Interviewer: What is the target, and where does the binder sit?

Designer: It is a DUF7878 domain-containing protein from Terribacillus, possibly just one domain of it. The site combines a largely hydrophobic helical patch with loops rich in acidic residues.

Interviewer: The target sequence is MKLSINFEFNSDFNHLSSRERRQFANFLLVEGLLEIKIDGIAYFYEEGCPLLELYLQLERWLRKPFSKRGDFLYHTLELDGEEPYLAILHFQDFARLRVIWPETELYNVFHATYLHKKLEELRDRLGPVIEQHYHLKLRHFR

The starting minibinder, 83 residues long, is GLAEAEELFKEAAREKVKEMPDWLELLGYKSLEEFERLMRAFMEAHPDKFRQHANVYKNYGPRIQRRALGYLAKLVKEHAERQ

The two are predicted to dock like this:
């Protein structure tokens, strides 16, 4: 069973000076498409995902050793509800990938090490691409 | 200036509480008065960050405004917990 996670920005900072781009509150403006497919079938498709917010929560969770990470619960500041936008919920050696609004109901249980690896790959892609696309330094948002 | 930014977010928080009465309780605040007091402390400690959030709030529409208020409230809570 194959999971793919892709993203695409829907904004840029081409109109901002370099000084303006260093402002901390620009965190709020980094957004775009988040797409998750399971075996090539769309599972999650959200065009206005706050991608820098996601990156920062991923980085914080992944910084812990594997054995101490626990569940990943991404709550976005954009929504007031208690339900996570995206979650990794562990049981034994497995984890369930849940999303707040799935495109369709699909089997969403994976080996935990596989999900952690996919999220590490997402974090590793997302960080540099945010910096390149928006001309930002991620250290300004930590 | 900062005084104007402070009043902006006081009013934004009052409107949010009218819309969602338990909003501040869910964030861990005891009251609107506590939020406003702790927000002032954050503003005094981090005036540049505070002003930047106000500028985003002023210049963008409702979705971004919700993000700015929500994130500011989280920053204020985190600052208070470190004190």

Designer: All structures and binding outcomes here are computed predictions, not measurements.

Interviewer: Can the binder's Lys74→Ser mutant out-bind the starting design?

Designer: No, it is predicted to fall short. Lys74, in helix 5, only grazes target Leu77, and the mutant cannot be placed reliably on the target. So faint a contact does not explain the loss. Lysine stays.

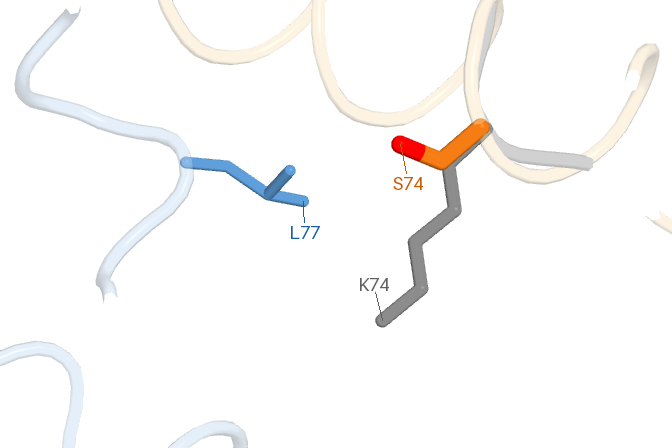
Lys74→Ser overlaid on the earlier pose near target Leu77, with the old side chain gray, the new one orange and the target blue. Here and below, any dashes link polar atoms that lie close in one sampled model; the discussion ignores those that don't recur across predictions.

Interviewer: If Tyr60→Trp were the only difference, would binding remain the same?

Designer: No, it is expected to decrease, so tyrosine stays. Tyr60 sits in a binder loop against target Leu29. The mutant has no dependable pose, though the larger ring may simply fit less well.

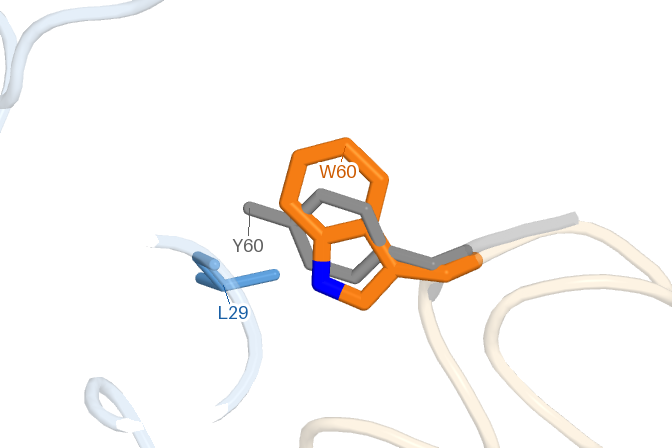
Tyr60→Trp overlaid on the earlier pose, beside target Leu29.

Interviewer: Does Arg67→Asn improve complementarity at the interface?

Designer: No, predicted binding worsens. From helix 5, Arg67 forms salt bridges with target Glu31 and Glu78 and hydrogen bonds to the target backbone at Leu28 and Gly48. The mutant's placement is uncertain, but short, neutral asparagine probably cannot span that network. Arginine stays.

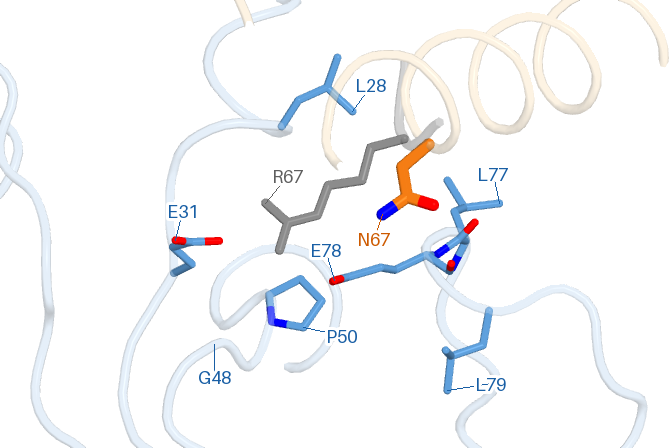
Arg67→Asn overlaid on the earlier pose, among target Leu28, Glu31, Gly48 and Glu78.

Interviewer: After Gly70→Asn, does the binder hold the target more or less avidly?

Designer: More avidly, the prediction says. Gly70, in helix 5, hardly reaches target Leu77. Asparagine rests against that leucine and hydrogen bonds to its backbone and to target Asp80, apparently putting empty space to use. Elsewhere, binder Arg63 gains a hydrogen bond to the backbone of target Gly48 and loses its salt bridge with Glu31, while binder Val56 leaves target Leu28. This becomes the best design so far.

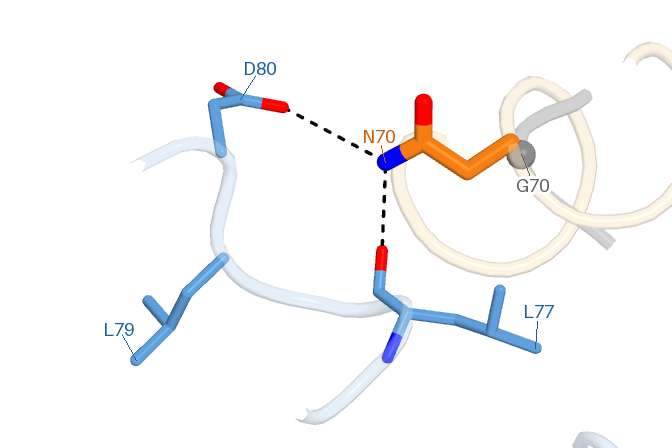
Gly70→Asn with target Leu77, Leu79 and Asp80.

Interviewer: Does adding Arg66→Gln improve recognition of the target?

Designer: No, modelled recognition is about the same. Both residues at this helix 5 position hydrogen bond to the backbone of target Glu78. Glutamine also leans on Glu78 and bonds to target Asp80, but extra contacts need not bring a net gain. Arg66 is kept.

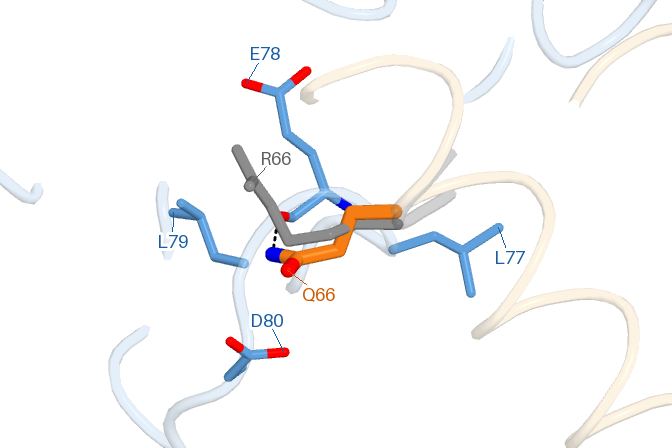
Arg66→Gln with target Leu77, Glu78, Leu79 and Asp80.

Interviewer: I'm worried Asn70→His might wreck binding. Should I be?

Designer: Yes, binding is predicted to become far worse. No trustworthy pose emerges for histidine. Its bulkier, rigid ring may be unable to reproduce the amide's hydrogen bonds to target Leu77 and Asp80. Asn70 stays.

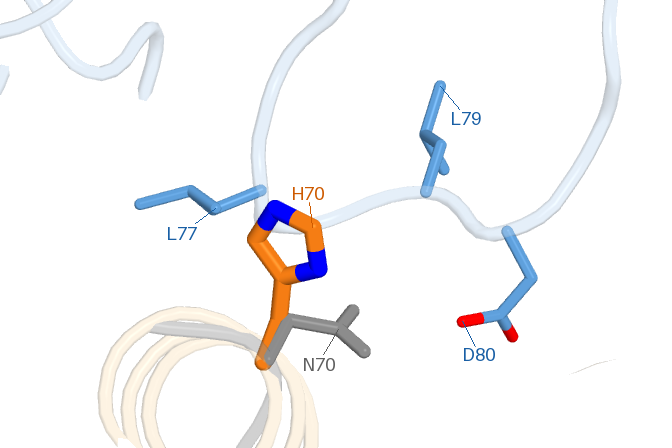
Asn70→His overlaid on the earlier pose, near target Leu77, Leu79 and Asp80.

Interviewer: Can the Met20→Asn mutant out-bind the best design so far?

Designer: Yes, it is predicted to. Met20, in a binder loop, merely lies against target Asp80, whereas asparagine hydrogen bonds to it. An amide is plausibly a better neighbor for a carboxylate than a greasy chain is. Binder Trp23 also settles against Asp80, while binder Arg66 loses its bond to the backbone of target Glu78. Asn20 is carried forward with Asn70.

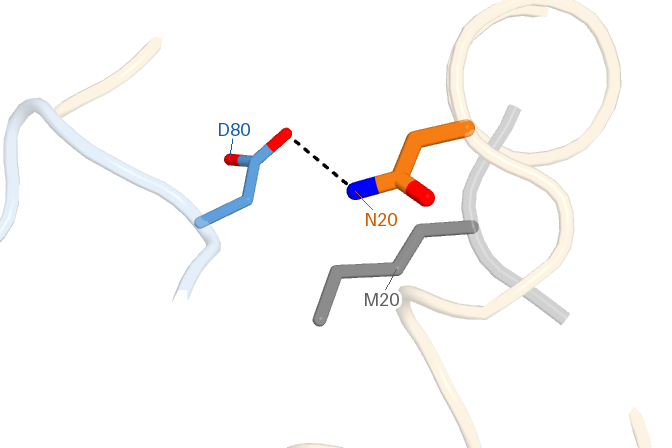
Met20→Asn with target Asp80.

Interviewer: With Ile64→Leu as the only further change, would binding stay the same?

Designer: No, computed binding decreases. Either side chain reaches from helix 5 to target Leu29, and the mutant even adds contact between binder Lys49 and target Phe24. The contacts leave the decline unexplained. Isoleucine stays.

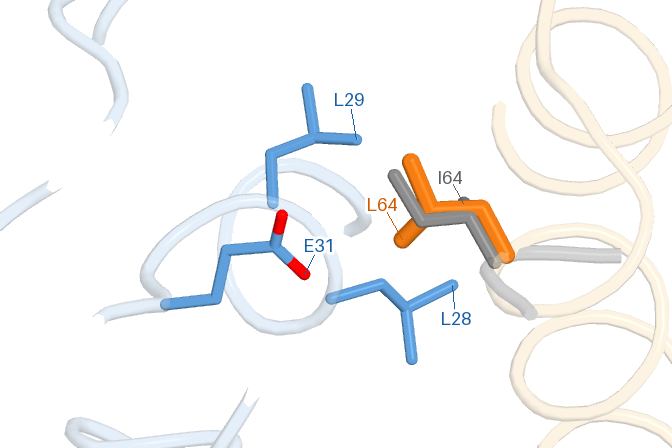
Ile64→Leu with target Leu28, Leu29 and Glu31.

Interviewer: Does Ile64→Tyr make the surfaces more complementary?

Designer: No, predicted binding worsens greatly. Tyrosine still touches target Leu29 and adds packing and a hydrogen bond with target Glu31, but binder Arg67 loses contact with target Leu77. Together with the leucine result, this suggests the position suits isoleucine's compact, beta-branched shape, so it remains.

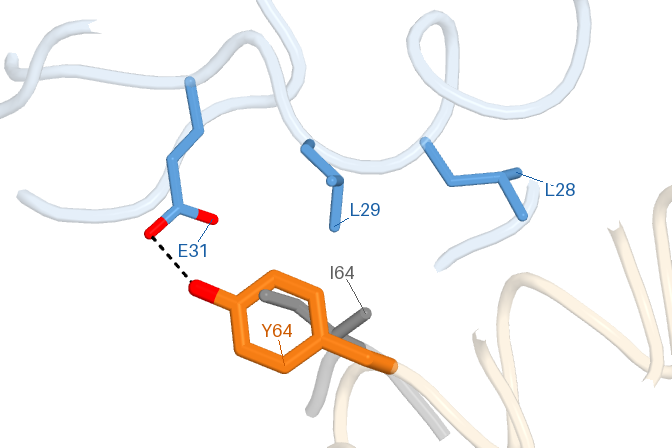
Ile64→Tyr with target Leu28, Leu29 and Glu31.

Interviewer: Is binding more or less avid after Asn20→Asp?

Designer: Far less avid, according to the prediction. The hydrogen bond to target Asp80 gives way to a close approach of negative charges. The two side chains are nearly the same shape, so repulsion is the likely cause. Binder Trp23 also parts from Asp80, and binder Arg63 swaps a salt bridge from target Glu46 to Glu31. Asn20 stays.

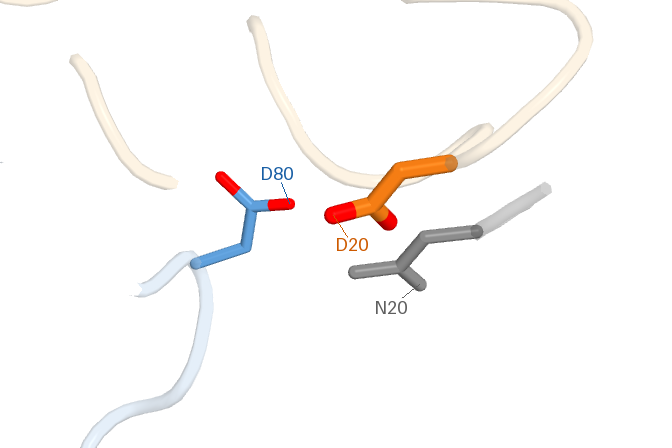
Asn20→Asp with target Asp80.

Interviewer: Does His53→Leu confer better recognition?

Designer: Yes, predicted recognition improves greatly. Both residues sit in helix 4 against target Phe24, but nonpolar leucine probably suits that hydrophobic ring better than polar histidine does. Binder Lys49 and Gln52 now press on Phe24 too, and binder Arg66 regains its bond to the backbone of target Glu78. Leu53 joins the best design so far.

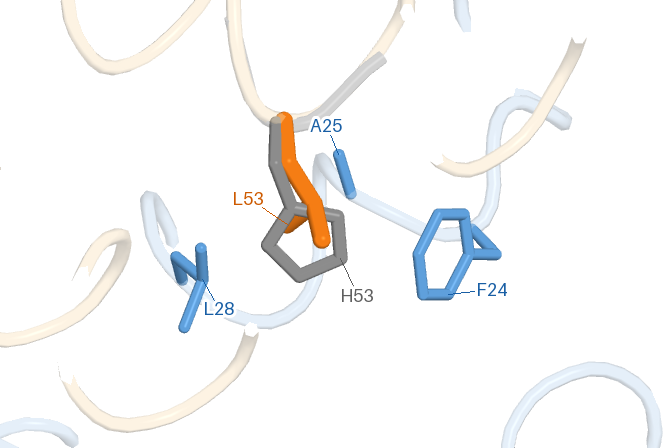
His53→Leu with target Phe24, Ala25 and Leu28.

Interviewer: Should I worry that Gln52→Ile might ruin binding?

Designer: No, it leaves predicted binding about where it is. Gln52, in helix 4, touches target Gln23 and Phe24 and hydrogen bonds to the target backbone at Phe24 and Ala25. Isoleucine keeps only the packing. Binder Arg66 also loses its backbone bond with target Glu78, and binder Leu75 leaves Phe24. Hydrophobic burial may offset those losses, but Gln52 is kept.

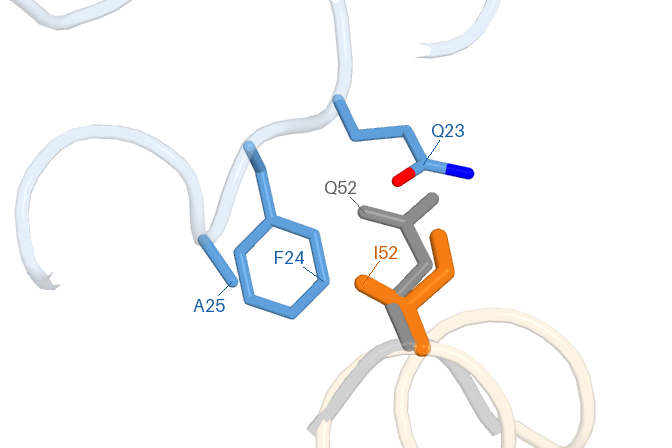
Gln52→Ile with target Gln23, Phe24 and Ala25.

Interviewer: Can Lys49→Gln beat the best design so far?

Designer: No, the prediction is roughly a tie. Both side chains extend from helix 4 to lie against target Phe24, which suggests the positive charge matters little here. Lys49 stays.

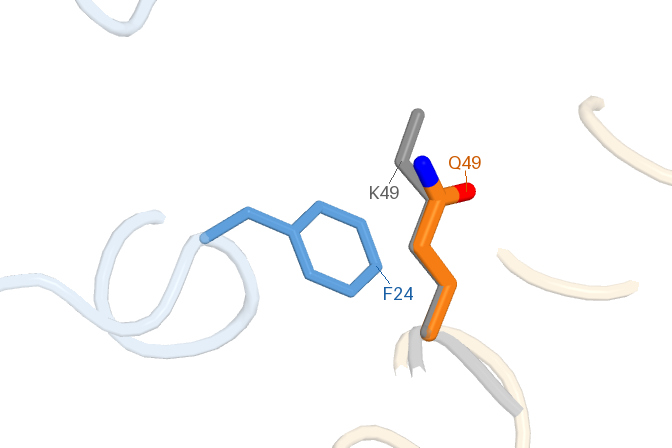
Lys49→Gln with target Phe24.

Interviewer: If Leu53→Tyr were the sole difference, would binding hold steady?

Designer: No, it is expected to drop. Tyrosine contacts target Ala25 and Leu28 instead of Phe24. Binder Lys49 and Gln52 also lose Phe24, and binder Tyr71 loses Leu28, although binder Tyr60 gains a hydrogen bond to target His15. The large ring seems to unsettle the surrounding packing, so leucine remains.

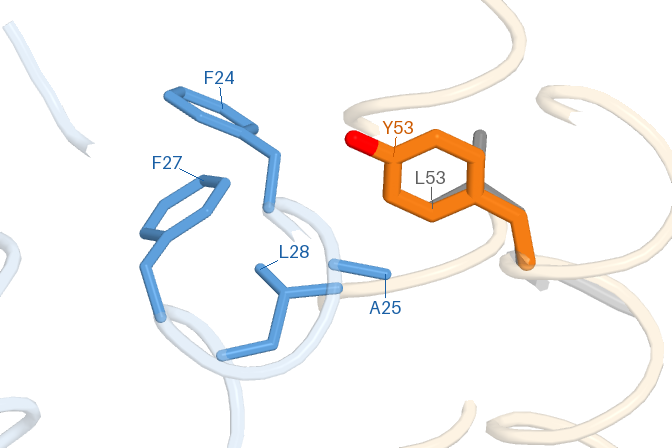
Leu53→Tyr with target Phe24, Ala25, Phe27 and Leu28.

Interviewer: Does Arg67→His improve the fit to the target?

Designer: No, modelled binding is far worse, and the mutant has no reliable placement. Arginine lies along target Pro50, Leu77 and Glu78 while making its salt bridges and backbone hydrogen bonds. Histidine is shorter and mostly uncharged, so, like asparagine, it probably lacks the necessary reach and charge. Arg67 stays.

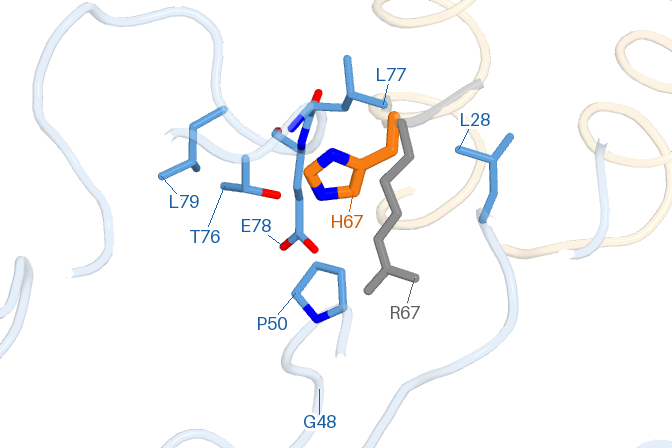
Arg67→His overlaid on the earlier pose, among target Leu28, Gly48, Pro50, Leu77 and Glu78.

Interviewer: After Leu26→Glu, does the binder attach more or less avidly?

Designer: Apparently neither, as predicted binding is about unchanged. Leu26, in helix 2, only brushes target Asp80 and Glu82, and glutamate only brushes target Gly81. The position is probably too peripheral for the charge to matter. Leucine is kept.

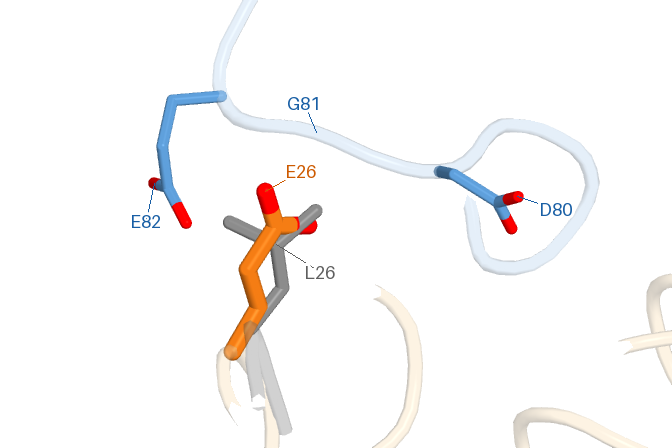
Leu26→Glu with target Asp80, Gly81 and Glu82.

Interviewer: Does Tyr71→Leu bring improved recognition?

Designer: No, computed recognition is essentially unaffected. From helix 5, leucine covers target Phe24, Phe27, Leu28 and Leu77 just as tyrosine does. Hydrophobic contact seems to matter more here than the ring or its hydroxyl. Tyr71 stays.

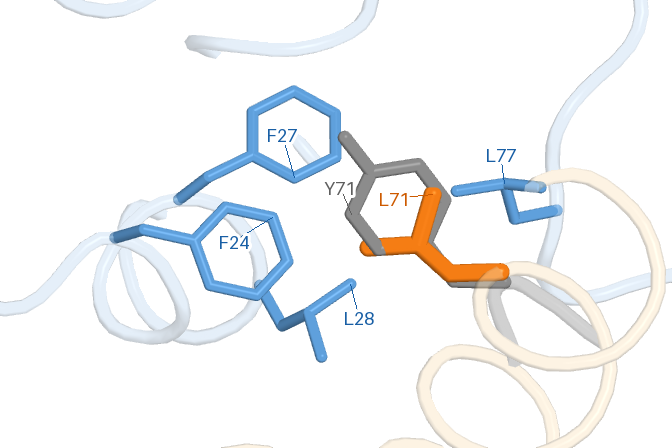
Tyr71→Leu with target Phe24, Phe27, Leu28 and Leu77.

Interviewer: Which design comes out best overall?

Designer: The one carrying Met20→Asn, His53→Leu and Gly70→Asn. It is predicted to bind far better than the start, with a confidently modelled interface. Its sequence is GLAEAEELFKEAAREKVKENPDWLELLGYKSLEEFERLMRAFMEAHPDKFRQLANVYKNYGPRIQRRALNYLAKLVKEHAERQ

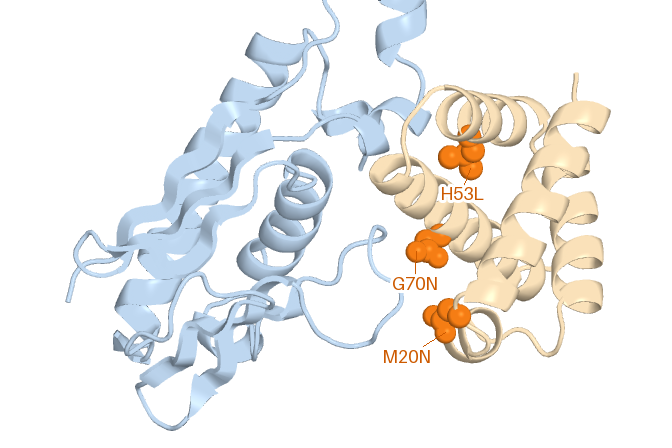
The whole final complex, with the target pale blue, the binder pale orange and the side chains from Met20→Asn, His53→Leu and Gly70→Asn as orange spheres.

Interviewer: So what does this target want from a binder?

Designer: The predictions favor well-fitted hydrophobic cover for its helical patch. That means binder Leu53 on target Phe24, binder Ile64 and Tyr60 on target Leu29, and tyrosine or leucine at binder position 71.

For the acidic loops, they favor positive charges and hydrogen bond donors. Binder Arg67 links target Glu31, Glu78 and the nearby backbone, supported by binder Arg63. Small neutral amides at binder positions 20 and 70 suit target Asp80, which also pairs with binder Lys16. Binder Lys74 is preferred to serine for unclear reasons, while positions 26, 49, 52 and 66 tolerate the mutations tried.

The predictions argue against a negative charge at binder position 20, shorter side chains at 67, and bulkier rings at 53, 60, 64 or 70. At position 64, even leucine is a poorer choice than its isomer.